# Changes to a nanobody against a RelE/ParE family toxin

The starting design was a 123-residue nanobody modelled against a type II toxin-antitoxin system RelE/ParE family toxin from Brevundimonas. All structures and binding effects here were model predictions, and experiments might show something different.

Target sequence: MRVRLSRKAQGDVRRHIDWLVERSPNAAEKTGRAIFDALSLLAEYPFSGVSIGQNQRETTVRLGHFGFVLRYEVRPDQILVLRLFHGAEDRRRR

Starting nanobody: EVQVVESGGGLVQPGGSLRLSCAASGFPPSIILALMAWYRQAPGNQHERVAIIFATGNIEYPDSVKGRFTISRDNAKNTGYLQMNSLKSEDTAVYYCARFAYDAETATIDTYWGQGTQVTVSS

Predicted complex (target, then binder):
């Protein structure tokens, strides 16, 4: 199944990667690869995330001790990724 | 033209070995190929993932093939491999390679499948 990133999700990814690049270019690269891997697994297992209502689901991306939460919708012919939150972010307001 | 082509299947006796190849070609430079997986499907069964190599470099196998199968890749050749050792009759299936491709222009990930290669393990 095709996976598409919304503009907000693309911005989320950029924000997380930019924050990491200033601290560790190696960590930024590994995080980018982990995000790509998580999105690719979602293409194979669209319903693997936990339903959070309103046709939205969430799943976790793990990279060592770091965690990110992918928020997405499963549509008939594609998955639309809505957001990518760092695990400590307050997701209720976004 | 975008292509994913498996090769290396065949007939082998139990305990034998085969090496499968997965060549990817024709992808434009804007496409990033970072993750590759091998699946198999026997008649009447759902497909089963038998190996995955992640963009992070992590590798996973299900218990049914762990210790017997080894996935690898050569990024310079856009080619991946599945080394299958100690083959059993239960490994008889069509083996498919899946390539996961990110397109930066459309912000999409698509999965490209080969047509499959038959592996038959028979005494």

Residues were numbered sequentially along each chain, without an antibody numbering scheme.

The nanobody's CDR3 lay along a target strand, with backbone hydrogen bonds from Ala107 to target Leu5 and from Ile109 to target Val3. Beside them, Thr108 rested on target Arg2 and Arg4, and Asp110 formed a salt bridge with Arg2. The rest of the site was mostly helical. Binder Ala34, Tyr102 and Ile109 gathered around target Phe36, while CDR2 residues Ala55 and Thr56 hydrogen-bonded to target Asp37. Framework Tyr39 added a hydrogen bond to target Glu44. This design was the first incumbent, the best so far, on which each candidate was built until another displaced it.

Candidate 1. Proline in place of Thr56, with leucine in place of Ile109, was predicted to be severely damaging. No reliable binding pose emerged. Thr56 had held target Asp37 through both backbone and side chain, and proline has neither an amide hydrogen nor a hydroxyl to offer. That was a plausible cause, although leucine might also have fitted differently against target Phe36 and Leu39.

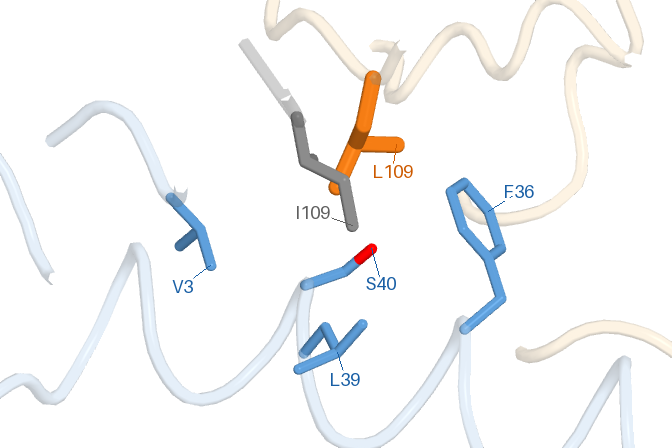
Leucine (orange) in place of Ile109 (gray), overlaid on the incumbent's pose, with target Val3, Phe36, Leu39 and Ser40 in blue. Only one of the repeated predictions is pictured each time, with dashes for its possible hydrogen bonds; only those that persist from model to model count as bonds in the text.

Candidate 2. Asparagine in place of both Tyr102 and Asp110, with glycine in place of Thr106, gave a large predicted loss. The nanobody could not be placed with confidence. The changes removed an aromatic ring from target Phe36 and the charge that had paired with target Arg2. Thr106 had only grazed target Arg4, but glycine may have loosened the loop. Any of these could have contributed.

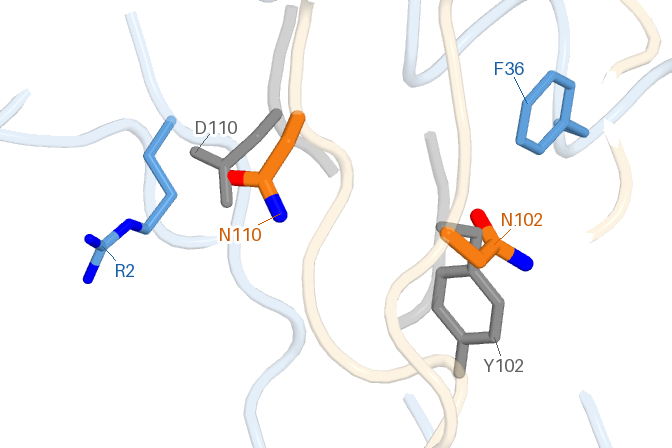
Asparagines in place of Tyr102 and Asp110, with target Arg2 and Phe36.

Candidate 3. Lysine in place of Phe54 was predicted to be tolerated, with no clear gain or loss. The ring had lain against target Asp37 and Leu41, whereas lysine touched only Asp37. A positive charge near that acid may have offset the lost hydrophobic contact, although no salt bridge appeared. The incumbent kept Phe54.

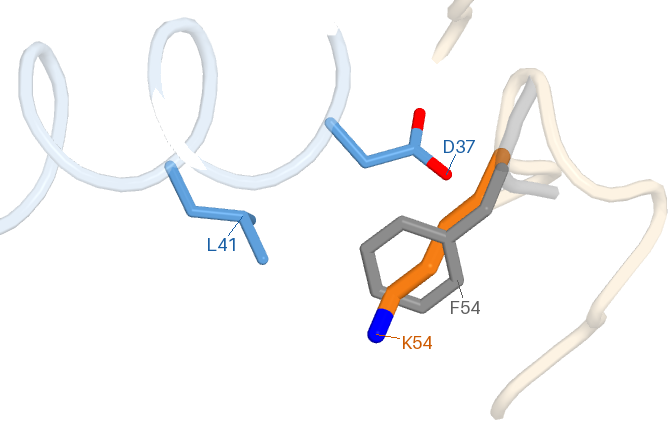
Lysine in place of Phe54, beside target Asp37 and Leu41.

Candidate 4. With aspartate in place of Leu35, the predicted loss was large. Leucine had sat against target Asp37, and the candidate had no dependable pose. Bringing two carboxylates together probably cost something, as would shielding a new charge from water.

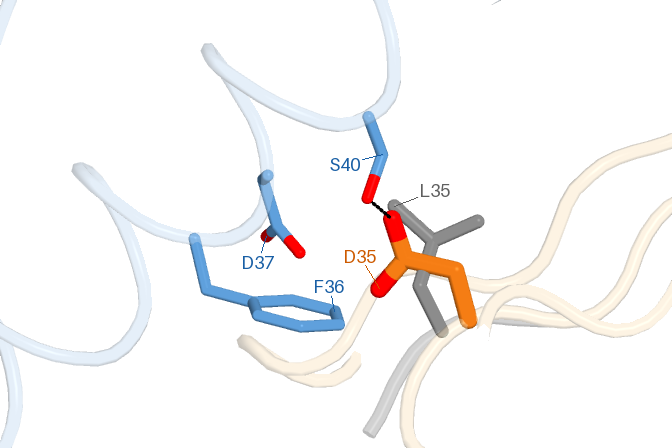
Aspartate in place of Leu35, near target Phe36, Asp37 and Ser40.

Candidate 5. Tryptophan in place of Ala107 and tyrosine in place of Ile109 were predicted to be tolerated, about level with the incumbent. Both backbone bonds to the target strand survived. Alanine's side chain had touched target Gln10; tryptophan hydrogen-bonded to it and also reached Leu5, Val13 and Arg14. Tyrosine kept target Phe36 and Leu39 and added packing against Val3 and Leu5. Elsewhere, binder Phe100 gained target Phe36, Leu39 and Ala43, while binder Leu35 left target Asp37. The contacts did not explain why this broader interface brought no advantage, and neither change was kept.

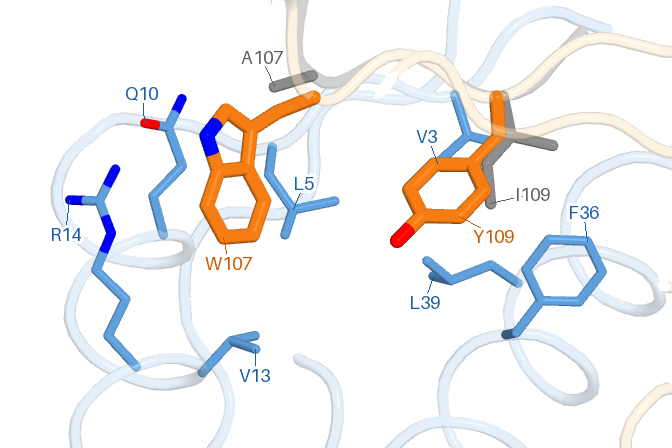
Tryptophan in place of Ala107 and tyrosine in place of Ile109, with target Val3, Leu5, Gln10, Arg14 and Phe36.

Candidate 6. Asparagine in place of Phe54, together with arginine in place of Ile109, was predicted to be strongly damaging. No credible complex formed in the model. Ile109 had occupied a hydrophobic patch on target Phe36 and Leu39, probably a poor home for a charged group. Losing the ring that had covered target Leu41 may have added to the cost.

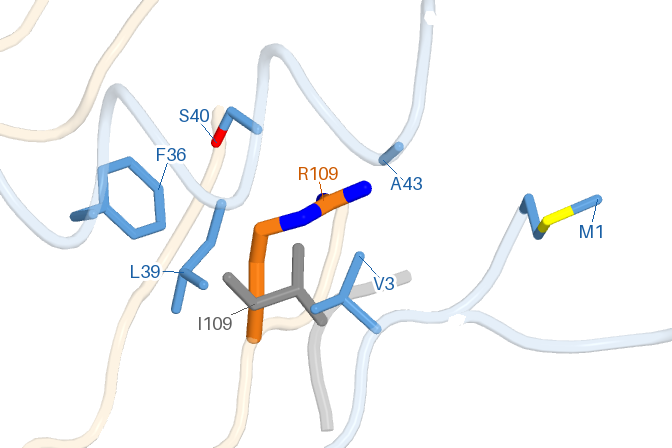
Arginine in place of Ile109, among target Val3, Phe36, Leu39 and Ala43.

Candidate 7. Phenylalanine in place of Leu35 produced a large predicted loss. The pose became uncertain even though the side chain remained hydrophobic. The space that leucine had filled beside target Asp37 may have been too tight for a rigid ring.

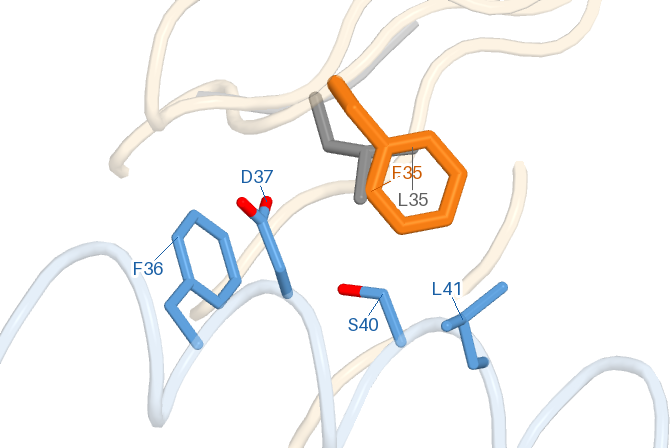
Phenylalanine in place of Leu35, with target Phe36, Asp37, Ser40 and Leu41.

Candidate 8. Isoleucine in place of both Phe100 and Thr108, with glycine in place of Ala107, was predicted to be damaging. Phe100 had pressed against target Ser40, but Ile100 only brushed Ser40 and Phe36. Gly107 kept the backbone bond to target Leu5 and lost the contact with Gln10. Ile108 still lay on target Arg2 and Arg4, and binder Ile109 gained packing against target Val3. Thinner packing at positions 100 and 107 offered one explanation, but the changes were not separated.

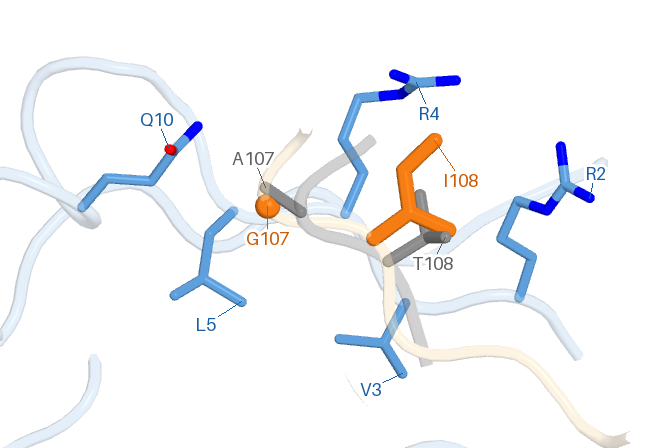
Glycine in place of Ala107 and isoleucine in place of Thr108, along target Arg2 to Leu5 and Gln10.

Candidate 9. Tyrosine in place of Leu35 was predicted to be highly damaging. No trustworthy pose was found, so a hydroxyl that might have bonded to target Asp37 did not rescue a ring here. An acid and two aromatics had now fared badly, suggesting that both leucine's shape and its nonpolar character mattered.

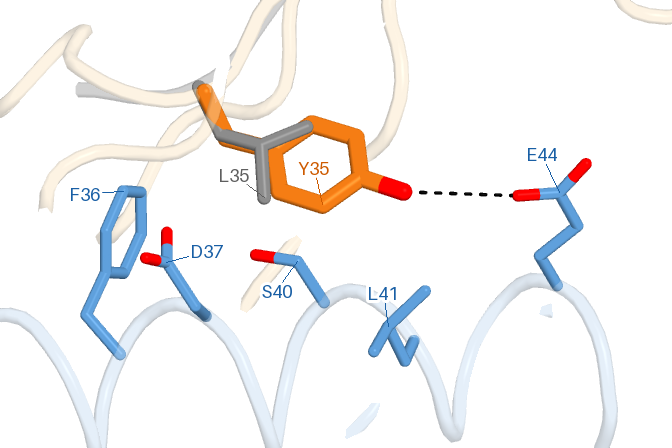
Tyrosine in place of Leu35, near target Phe36, Asp37, Leu41 and Glu44.

Candidate 10. Arginine in place of both Ile32 and Phe54, with isoleucine in place of Thr108, brought a predicted loss. Binder Ile32 had skimmed target Phe36, and its replacement found no lasting partner. Arg54 kept target Asp37 and lost Leu41, just as the tolerated lysine had, while Ile108 retained threonine's neighbours. These small contact differences did not clearly account for the result.

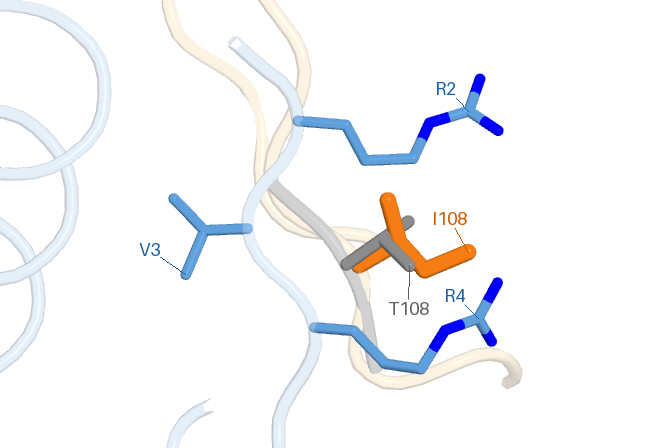
Isoleucine in place of Thr108, beside target Arg2, Val3 and Arg4.

Candidate 11. Glutamate in place of Ala55 and tyrosine in place of Ala107 led to a large predicted loss. Glu55 kept the backbone bond to target Asp37 and the contact with Arg33, but lost Phe36. Tyr107 preserved alanine's contacts and added a hydrogen bond to target Arg14. Since candidate 5 had accommodated a bulky residue at 107, the new acid near target Asp37 seemed the likelier cause, though it was not tested alone.

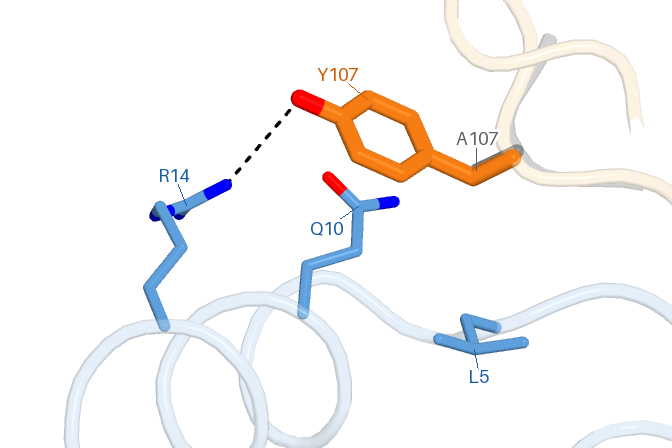
Tyrosine in place of Ala107, with target Leu5, Gln10 and Arg14.

Candidate 12. Arginine in place of Thr108 was predicted to be severely damaging. Threonine had rested on both target Arg2 and Arg4. Arginine still touched Arg4 but brought its positive charge close to Arg2. Repulsion from this basic stretch of strand was the simplest reading.

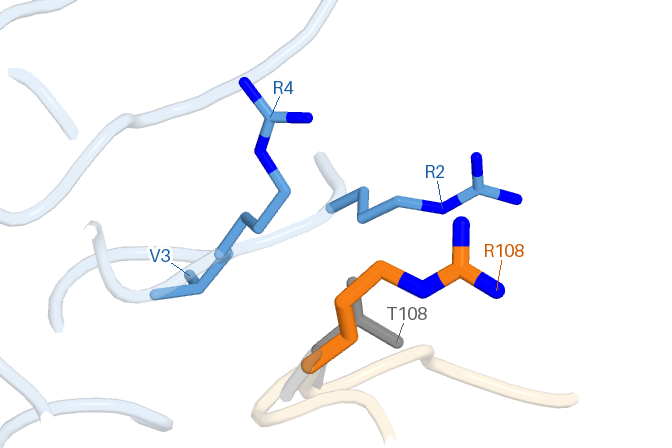
Arginine in place of Thr108, beside target Arg2, Val3 and Arg4.

Candidate 13. For asparagine in place of Phe54 and proline in place of Tyr102, the prediction was a large loss. The binding geometry was left unresolved. Both aromatic rings were gone, one from target Asp37 and Leu41 and the other from target Phe36, and proline may also have bent CDR3. Neither change could be blamed individually.

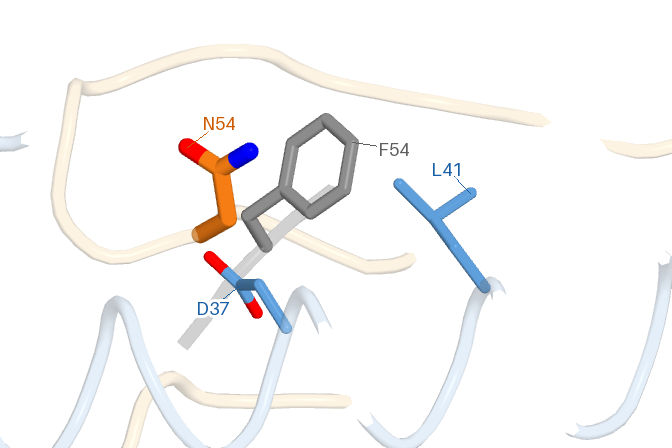
Asparagine in place of Phe54, with target Asp37 and Leu41.

Candidate 14. Tyrosine in place of Thr56, arginine in place of Phe100 and valine in place of Ile109 were together predicted to be advantageous. Arg100 kept the contact with target Ser40 and added a salt bridge to Glu44. Val109 preserved the backbone bond to target Val3 and the packing against Phe36 and Leu39. Tyr56 kept target Ala34 and the backbone bond to Asp37, exchanged Arg33 for Lys30 and Leu63, and gave up the side-chain bond to Asp37. Binder Leu35 also lost touch with that acid. The new charge pair was a plausible source of the gain, though not an isolated one. All three changes passed into the new incumbent.

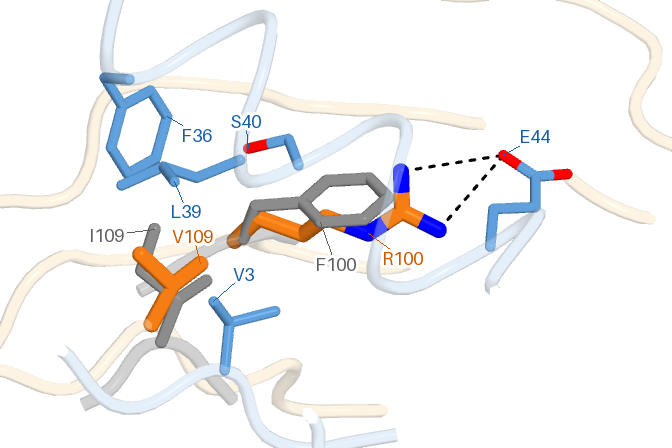
Valine in place of Ile109 and arginine in place of Phe100, with target Val3, Phe36, Leu39, Ser40 and Glu44.

Candidate 15. Tyrosine in place of Leu33, with glycine in place of Ala55, yielded a predicted gain. The leucine had made no consistent contact, whereas Tyr33 lay across target Gly32, Arg33 and Phe36. Gly55 kept its backbone bond to target Asp37 but surrendered alanine's packing against Arg33 and Phe36. A helix glycine leaves a shallow surface suited to a ring, and trimming position 55 may have made further room. Framework Arg49 also came against target Glu44, while binder Ala34 left target Phe36 and binder Tyr56 left target Ala34. The pair was carried forward.

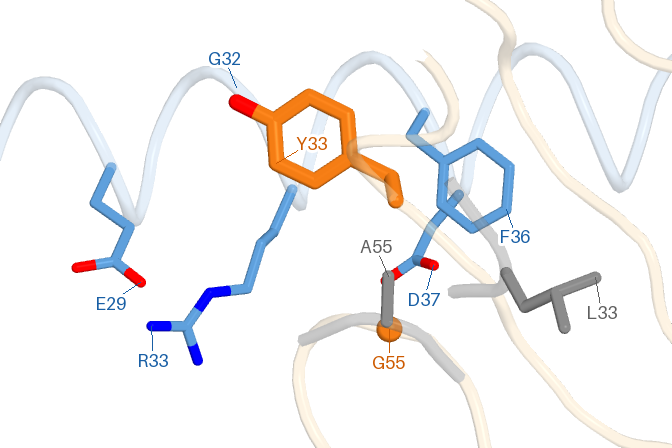
Glycine in place of Ala55 and tyrosine in place of Leu33, with target Gly32, Arg33, Phe36 and Asp37.

Candidate 16. Leucine in place of Phe54 and glutamate in place of Arg100 were predicted to be strongly damaging. The model settled on no convincing pose. Reversing the charge at 100 probably turned attraction to target Glu44 into repulsion, although leucine may also have covered target Asp37 and Leu41 less well than the ring had.

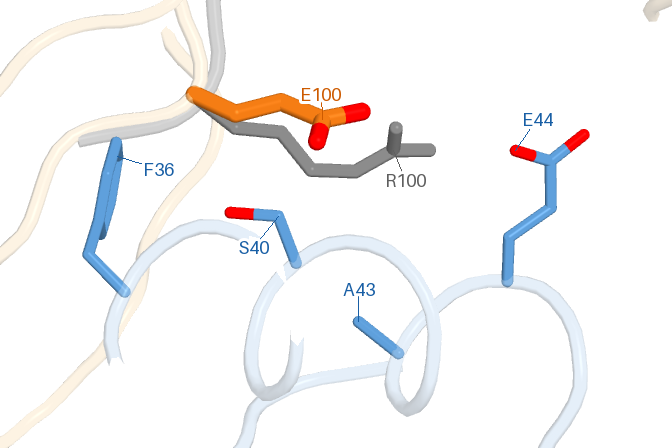
Glutamate in place of Arg100, near target Phe36, Ser40, Ala43 and Glu44.

Candidate 17. Threonine in place of Tyr56, a return to the starting residue, was predicted to be advantageous. In the incumbent, tyrosine had leaned on target Lys30 and Arg33 and bonded to Asp37 only through its backbone. Threonine sat against target Arg33 and Ala34 and restored the side-chain bond to Asp37, probably because its short reach put the hydroxyl beside the carboxylate. This suggested that candidate 14 had gained despite its tyrosine, although the surroundings had since changed. Thr56 joined the incumbent.

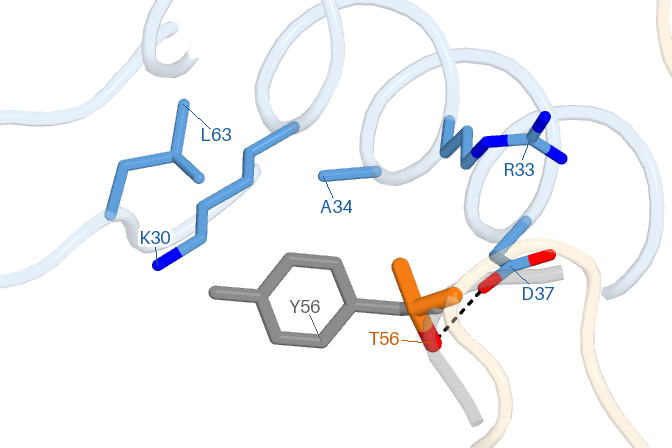
Threonine in place of Tyr56, with target Lys30, Arg33, Ala34, Asp37 and Leu63.

Candidate 18. Tryptophan in place of Gly55, aspartate in place of Thr56 and isoleucine in place of Thr108 resulted in a large predicted loss. Trp55 packed against target Arg33 and Phe36 but lost the backbone bond that glycine had by then formed with Arg33. Asp56 kept its backbone bond to target Asp37, yet lost threonine's packing and set a like charge beside the acid. Ile108 kept the same neighbours, and binder Arg100 gained contact with target Ala43 and a hydrogen bond to the Ser40 backbone. Repulsion at Asp37 probably contributed, perhaps alongside crowding at position 55.

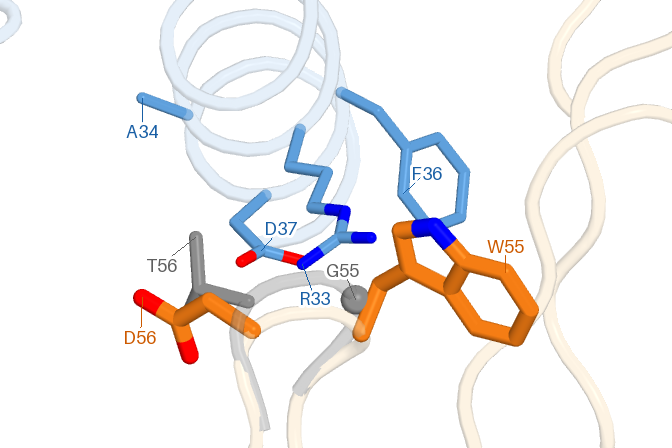
Aspartate in place of Thr56 and tryptophan in place of Gly55, with target Arg33, Ala34, Phe36 and Asp37.

The best design overall was candidate 17, a large predicted gain over the start, with a confidently modelled interface. It carried tyrosine in place of Leu33, glycine in place of Ala55, arginine in place of Phe100 and valine in place of Ile109.

Final nanobody: EVQVVESGGGLVQPGGSLRLSCAASGFPPSIIYALMAWYRQAPGNQHERVAIIFGTGNIEYPDSVKGRFTISRDNAKNTGYLQMNSLKSEDTAVYYCARRAYDAETATVDTYWGQGTQVTVSS

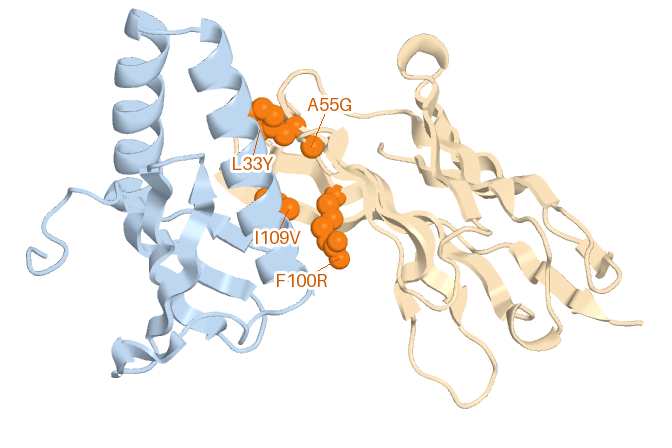
The final complex, with the target in pale blue, the nanobody in pale orange and the side chains that differ from the start as orange spheres.

The predictions favored a binder that surrounded target Phe36 with hydrophobic side chains and complemented the charges around it. In the final design, binder Tyr33, Leu35, Tyr102 and Val109 supplied that packing. Target Asp37 was best served by the CDR2 backbone and the short hydroxyl side chain of Thr56, with a small residue at 55 and Phe54 alongside, although lysine was tolerated at 54. Target Glu44 paired with binder Arg100 and Arg49 and accepted a hydrogen bond from Tyr39. Along the target strand, the favored arrangement kept backbone bonds from binder positions 107 and 109, threonine at 108, and Asp110 opposite target Arg2.

Single changes argued against an acid or an aromatic ring at binder position 35, and against arginine at 108. Combined changes argued, less directly, against acids at 55, 56 and 100, arginine at 109, proline at 56 and removal of the ring at 102. Isoleucine at 108 appeared only in candidates with predicted losses. Larger aromatics at 107 and 109 added contacts together but no predicted affinity, so the predictions favored matching local shape and charge over simply covering more of the target.